# Side-chain preferences of an antibody Fv against bleomycin resistance protein

The target is a bacterial bleomycin resistance protein, from a family known for sequestering the antibiotic bleomycin. The site considered here spans two helices, neighboring strands and several loops, including the amino terminus.

Target sequence: MSDALEPALVPELLVTDLDRSIAFWCGLCGFAISYSRPDERFAYIVLGSAHVMLEQVGVGRNWVTSPLQHPLGRGVNFQITVPDSGTLATVLDHAGVELFMQLETKWYRVGEEEAGVQQFLVQDPDGYLVRFQSSAGRRRLGR

Starting Fv: VH: QVQLVQSGAEVKKPGASVKVSCKAFGYTFTFYYIHWVRQAPGQGLEWVGWIVPYDGSTNYAQKFQGRVTMTRDTSISTAYMELSRLRSDDTAVYYCARTLFLPGIFGIWGQGTMVTVSS VL: DIQMTQSPSSVSASVGDRVTIACRASESILFFLNWYQQRPGKAPQLLIYAASKLQSGVPSRFSGSGSGTDFTLTINSLQPEDFATYYCQQAYFMSATFGGGTKLEIK

Predicted starting complex, target first:
Amino acid sequence: MSDALEPALVPELLVTDLDRSIAFWCGLCGFAISYSRPDERFAYIVLGSAHVMLEQVGVGRNWVTSPLQHPLGRGVNFQITVPDSGTLATVLDHAGVELFMQLETKWYRVGEEEAGVQQFLVQDPDGYLVRFQSSAGRRRLGR
Amino acid sequence: QVQLVQSGAEVKKPGASVKVSCKAFGYTFTFYYIHWVRQAPGQGLEWVGWIVPYDGSTNYAQKFQGRVTMTRDTSISTAYMELSRLRSDDTAVYYCARTLFLPGIFGIWGQGTMVTVSS
Amino acid sequence: DIQMTQSPSSVSASVGDRVTIACRASESILFFLNWYQQRPGKAPQLLIYAASKLQSGVPSRFSGSGSGTDFTLTINSLQPEDFATYYCQQAYFMSATFGGGTKLEIK
């Protein structure tokens, strides 16, 4: 895989328990681990073109601006496009994960049509806020 | 009903290329990964790679880098695997498989395509 | 790369027996392990995912257990249709790896 295909921005999330984070991001949300460094408690995860790094606090070099307190990632959220956010919301519900914002569809005017976006918000185990969204298709405006 | 239907058996000479197709039925093609897995006669299963039909991104086993290309045509819900510079040890049944929701769980398998490479 | 080792490579058992097949990963894969059944001349079929979850339509005599590096597929009360080869597969990394397979033969 060439470096030209790597995203220009890859967030690195400090997490309190890497295995728990992998269970959420990979075991529930459909991310796959591209590579990991077990001795450093680090994993690079991917879902389509979305790339995220997970690093457990207290093992390696910590790049923090202030003492960490739950929820982590205050003031930041990640919008991640997925093929089917509705199915993902159902998977999370069946696993007992409470959503931060329930599944909704918003329609935006595009000429004589509307484009739909289906989305919800959820927090990972450390409180990082994620907005998962997918296309809900297009519909013609009534005359 | 959900199924994957693959193209028919191929006989090729060393140095040629083969392109196997995998047509999806009964579900939204772009929602699930397609993996390719091969099995040489009398041998176990060997992962070749995957493609994400949604955006066309791919990942190949190192052994096949530079010889395999996976593509898809979303207008006809079909995935393709092309293997070039064939050798006799590429003789195998090639399967496509669709994942369950999670990308590493191969829930639906095609019937397989026998590719025979002989001089 | 993760290596997946299955044992035994073959086993012979009678209808009604309890059979256990082991799968070992070269490094921890948490619970990201799947089991497949392949009958002669057929494509593989998913039996168990996430180490212990039965795929829809799979008889309850099949069960999976384990986490980390050591995993087990158990068939309680073996039936004639269970004659097949069984494969484990890690789903922890983007690149899948299969075990070498275990051929189950009925005496």

All structures and effects described here are predictions of a structural model, plausible but not verified by measurement. Binder residues are marked VH or VL and numbered sequentially along each chain, not by an antibody scheme.

In the starting design, CDR-L1 lies against the target helix that includes D19, I22 and G27, while CDR-L3 follows the strand around target I33. CDR-H3 reaches from target G27 and G30 to a second helix, where VH F101 meets target T87, L88 and V91. Each round mutates the current lead and is judged against it.

## The heavy-chain loops

Round 1 makes VH P103->S in CDR-H3, and computed binding goes down. The proline rests on target G30, in the loop between helix and strand, whereas the serine variant cannot be placed reliably. Proline restricts the backbone and offers a nonpolar ring that can lie close to a glycine, so serine may cost both shape and packing. The starting design remains the lead.

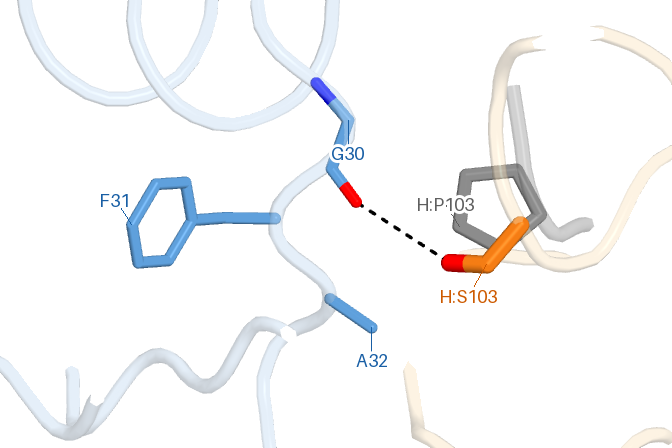
VH P103->S is shown with the old side chain in gray, the new one in orange, and target G30, F31 and A32 in blue. Each close-up shows one of several predicted models, with close polar atoms joined by dashes; only those that persist from model to model count as bonds in the text.

In round 2, VH T58->Y in CDR-H2 makes the Fv more likely to bind, by the model. Threonine only grazes target M1, while tyrosine brushes M1, S2 and D3. These contacts are light, but the longer aromatic side chain plausibly covers more of the target's amino terminus. The mutation is carried forward.

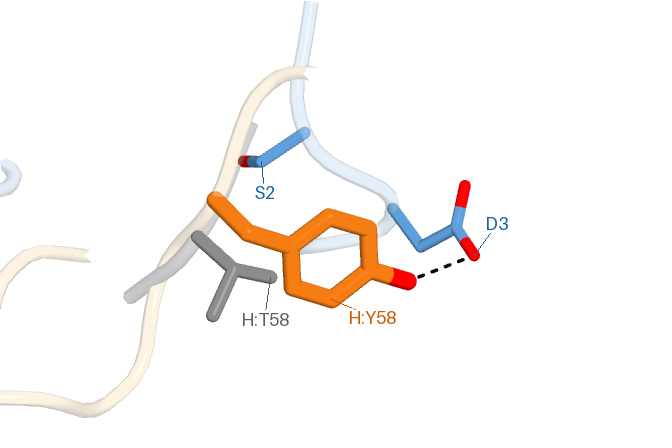
VH T58->Y is shown beside target S2 and D3.

Round 3 introduces VH F31->W in CDR-H1, which lowers computed binding. Phenylalanine lies against target P83 and D84, and the model gives no dependable arrangement with tryptophan. The larger ring may be hard to accommodate at this edge of the site, and it is not kept.

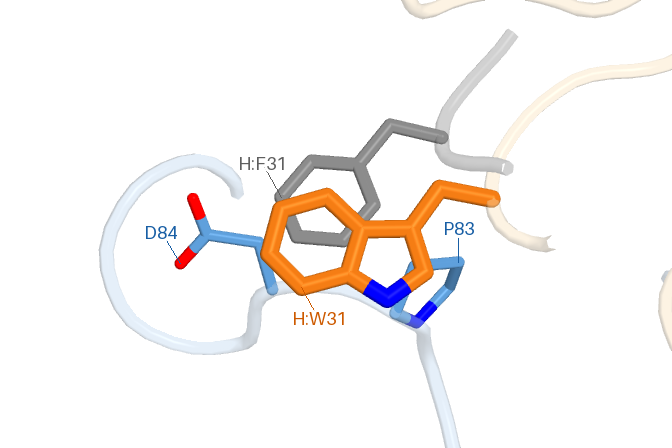
VH F31->W is shown with target P83 and D84.

With VH P103->E in round 4, computed binding falls sharply. Proline's contact with target G30 gives way to an uncertain pose. Like serine, glutamate lacks the ring's constraint, and it may also bring a charge against a surface that offers it no partner. Proline stays.

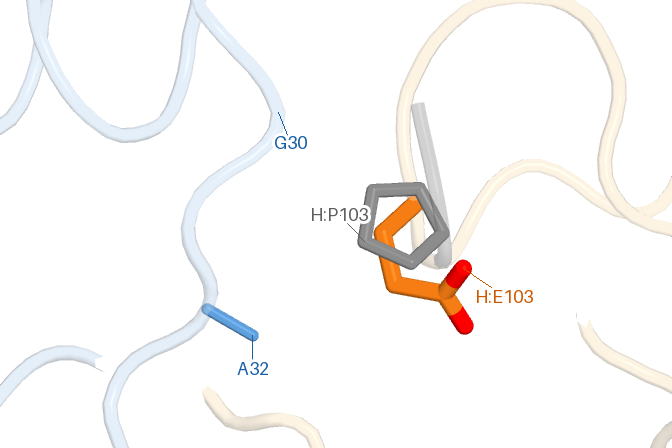
VH P103->E is laid onto the earlier design's pose, near target G30 and A32.

## The light chain at the helix and strand

Round 5 tests VL Y92->F in CDR-L3, and the model finds the variant far less likely to bind. Tyrosine bridges target I22 on the helix and I33 on the strand, while the phenylalanine variant has no trustworthy placement. Only the hydroxyl is removed, which suggests that it matters, although packing against these isoleucines does not explain why. The lead keeps tyrosine.

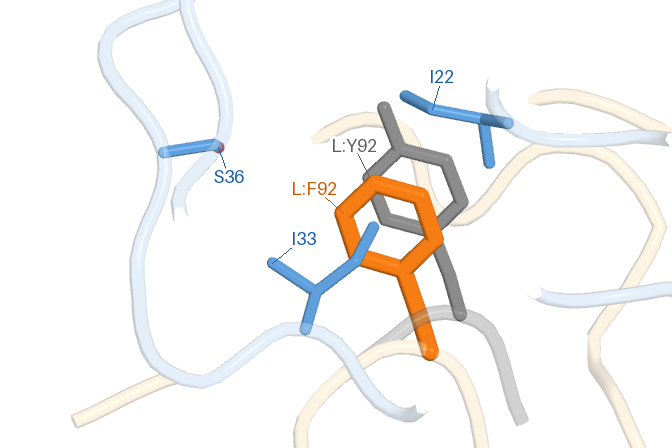
VL Y92->F is shown among target I22, I33 and S36.

Round 6, VL F31->L in CDR-L1, brings a large drop in computed binding. In the current lead, phenylalanine covers target A23 and G27, small residues that leave a shallow face on the helix. The leucine variant's pose is unresolved. A flat ring probably suits that face better than a branched side chain, and phenylalanine is retained.

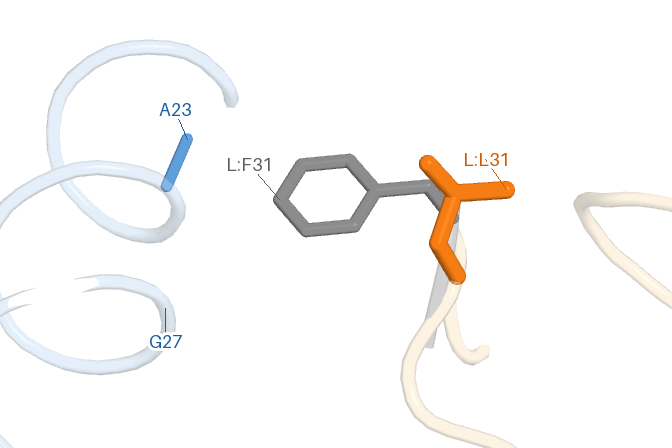
VL F31->L is shown against target A23 and G27.

## CDR-H2 and the CDR3 loops

In round 7, VH S57->N in CDR-H2 sends computed binding down. Serine has no lasting contact with the target, whereas asparagine skims target A4, G48 and S49. Added contact is not necessarily useful: an amide that gives up water without gaining a hydrogen bond may cost more than it returns. Serine stays.

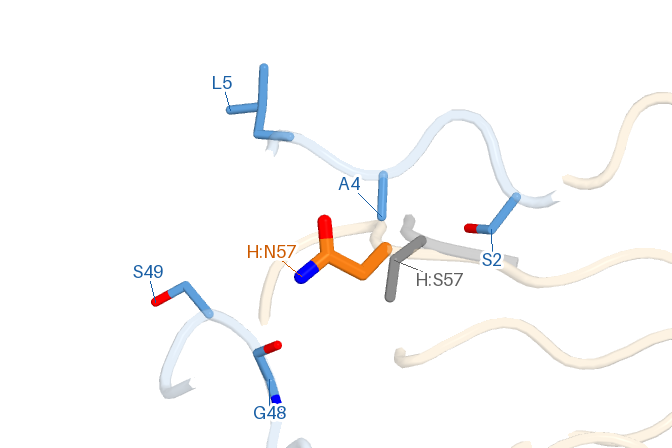
VH S57->N is shown near target S2, A4, L5, G48 and S49.

Round 8 repeats VH P103->S, now on the lead carrying VH Y58, and the variant is much less likely to bind, by the model. Proline again sits on target G30, and serine again yields no reliable pose. The direction agrees with round 1, supporting a need for proline's shape in either background. The lead is unchanged.

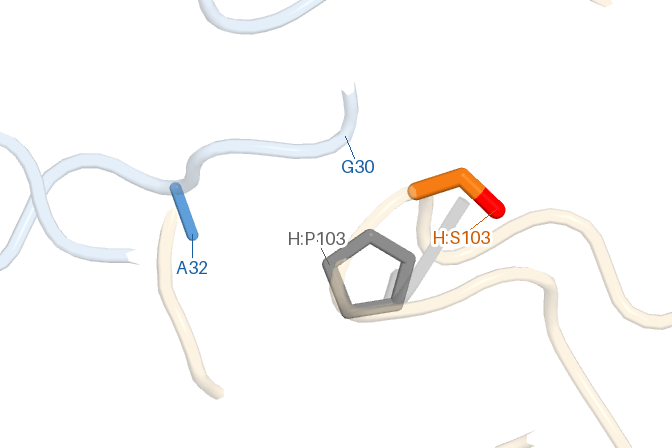
VH P103->S is shown with target G30 and A32.

VH N59->W in CDR-H2, the mutation of round 9, leaves computed binding about where it was. Asparagine only brushes target M1, while tryptophan settles against M1 and S2. Elsewhere, VL Y92 loses its packing against target I22. The gain and loss may offset each other, or a probably mobile terminus may offer little reward for packing. The mutation is not adopted.

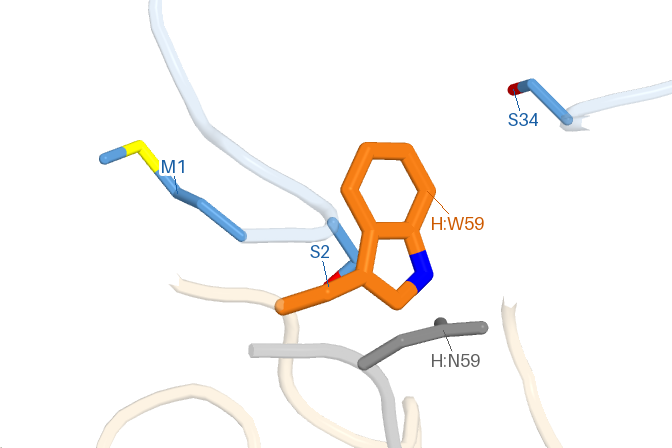
VH N59->W is shown beside target M1, S2 and S34.

Round 10 makes VL Y92->N, and computed binding goes down steeply. The ring that spans target I22 and I33 is replaced by a short amide, poorly suited to those nonpolar side chains, and the model cannot settle on a pose. Together with round 5, this suggests that the position needs both ring and hydroxyl. Tyrosine remains.

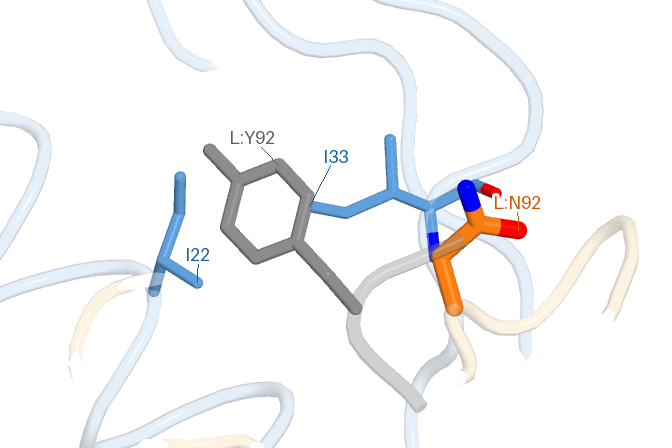
VL Y92->N is laid onto the earlier design's pose, with target I22 and I33.

After VH S57->D in round 11, the model rates the Fv far less likely to bind. Serine has no steady contact to lose, and the aspartate variant's placement is uncertain, so contacts do not explain the result. Repulsion from nearby target D3 could add to whatever disfavors the similarly sized asparagine. The lead retains serine.

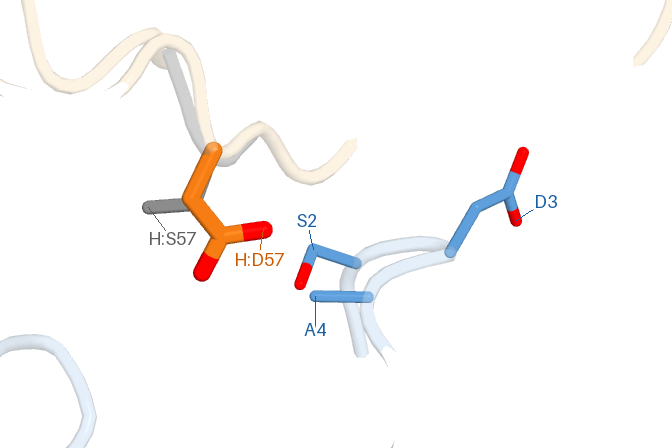
VH S57->D is laid onto the earlier design's pose, near target S2, D3 and A4.

## The CDR-H1 edge and the target strand

Round 12 introduces VH F31->S, and computed binding goes up. Phenylalanine presses against target P83 and D84, whereas serine scarcely reaches P83. Since tryptophan is unfavorable here, the trend suggests that bulk is a burden, and that a small polar residue sits more comfortably near the target's aspartate. Serine joins VH Y58 in the current lead.

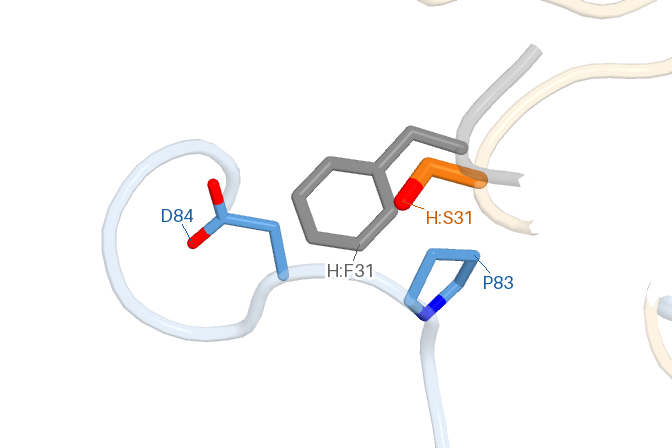
VH F31->S is shown with target P83 and D84.

In round 13, VL F93->H in CDR-L3 leaves the Fv about as likely to bind, by the model. Phenylalanine contacts target I33 and Y35. Histidine keeps I33, gives up Y35 and forms a hydrogen bond to target S36. The exchange of packing for a polar contact appears roughly even, and the current lead keeps phenylalanine.

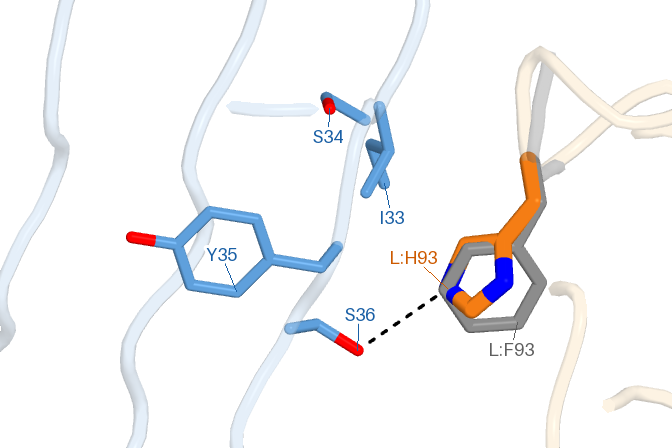
VL F93->H is shown along target I33, S34, Y35 and S36.

Round 14 tests VH G104->L in CDR-H3, and computed binding rises. Glycine makes no persistent contact, while leucine just reaches target A32 on the strand. VL F93 meanwhile loses contact with target Y35. Leucine may fill a little nonpolar space or restrict a flexible loop, though so light a contact does not establish the cause. The mutation is carried forward.

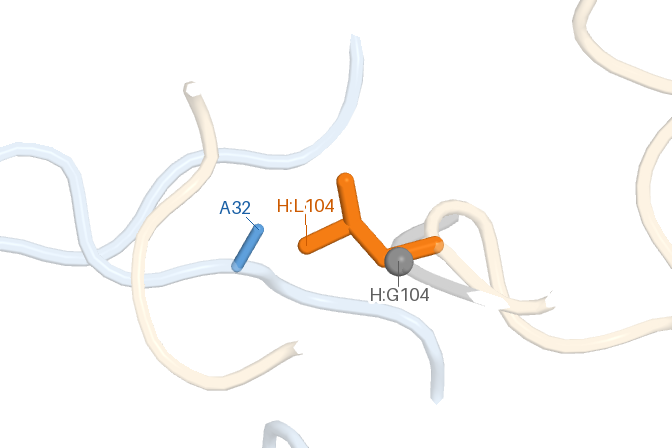
VH G104->L is shown beside target A32.

Round 15 combines VL F93->H with VL M94->V, and the pair makes the Fv more likely to bind, by the model. Histidine preserves the contact with target I33 and adds a hydrogen bond to target S36. Methionine lies against target I33, S34 and V46, while valine lies against A32, I33 and S34 and keeps the backbone hydrogen bond with I33. Elsewhere, VH W50 gains packing against target A32, VH D55 gains a hydrogen bond to the backbone of target S49, and VL Y92 loses a backbone hydrogen bond with target I33.

Valine favors an extended backbone, which may suit pairing with a strand. However, it is not tested alone, and histidine's neutral result comes from an earlier lead, so the credit belongs to the pair. Both mutations enter the lead.

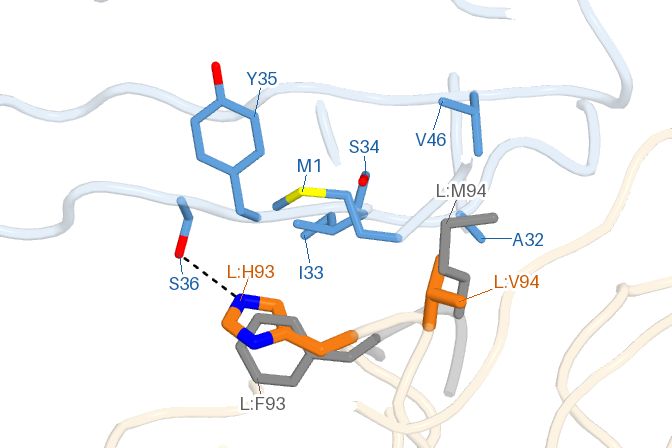
VL F93->H and VL M94->V are shown with target M1, A32, I33, S34, Y35, S36 and V46.

## CDR-H2 and the target loops

With VH N59->I in round 16, computed binding is essentially unchanged. Asparagine grazes target M1 and S2, and isoleucine has no consistent contact. As tryptophan also makes little difference, this position seems to contribute little. Asparagine stays.

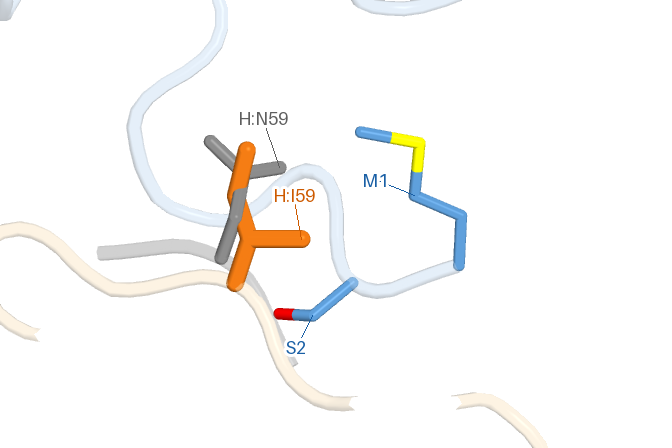
VH N59->I is shown near target M1 and S2.

Round 17 makes VH D55->N, and computed binding goes down. Aspartate forms hydrogen bonds to the backbone and side chain of target S49, whereas asparagine makes only glancing contact with it. VH W50 also loses its packing against target A32. The charged carboxylate is probably the better acceptor for this loop and may help hold CDR-H2 in place. Aspartate is kept.

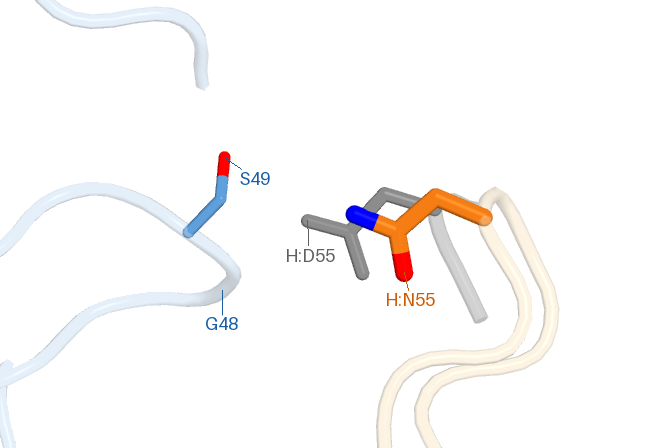
VH D55->N is shown beside target G48 and S49.

## The interface as a whole

The best design is the lead from round 15, which carries VH F31->S, T58->Y and G104->L together with VL F93->H and M94->V. By the model, it is far more likely to bind than the starting Fv.

Final Fv: VH: QVQLVQSGAEVKKPGASVKVSCKAFGYTFTSYYIHWVRQAPGQGLEWVGWIVPYDGSYNYAQKFQGRVTMTRDTSISTAYMELSRLRSDDTAVYYCARTLFLPLIFGIWGQGTMVTVSS VL: DIQMTQSPSSVSASVGDRVTIACRASESILFFLNWYQQRPGKAPQLLIYAASKLQSGVPSRFSGSGSGTDFTLTINSLQPEDFATYYCQQAYHVSATFGGGTKLEIK

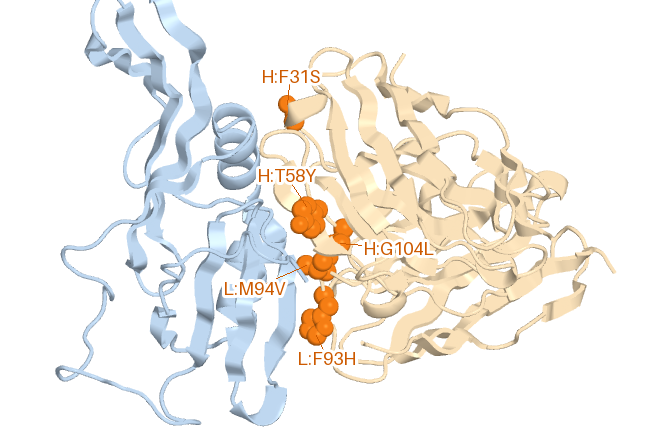
The whole final complex is shown with the target in pale blue, the binder in pale orange, and side chains that differ from the start as orange spheres.

The predictions favor nonpolar cover for the target's helices. VL L30, F31 and F32 and VH L102 lie along the helix around target I22, and VH F101 meets the helix around target L88. Of these, only VL F31 is varied, and its aromatic ring is strongly preferred to leucine. Equally clear are the preferences for tyrosine at VL 92, between target I22 and I33, and proline at VH 103, over target G30.

Along the strand, the model favors histidine and valine together at VL 93 and 94, with hydrogen bonds to target S36 and the backbone of I33, and leucine at VH 104 against target A32. At the loops, it favors aspartate at VH 55 for target S49 and tyrosine at VH 58, which rests on target D3 in the final complex. VH Y33, W50, V52 and Y54 also make contact, though their preferences are untested.

Small polar side chains fare best at VH 31 and 57, while VH 59 tolerates both replacements tried. The predictions argue against bulky rings at VH 31, asparagine and especially aspartate at VH 57, removing the charge at VH 55, and giving up VH P103, VL F31 or VL Y92.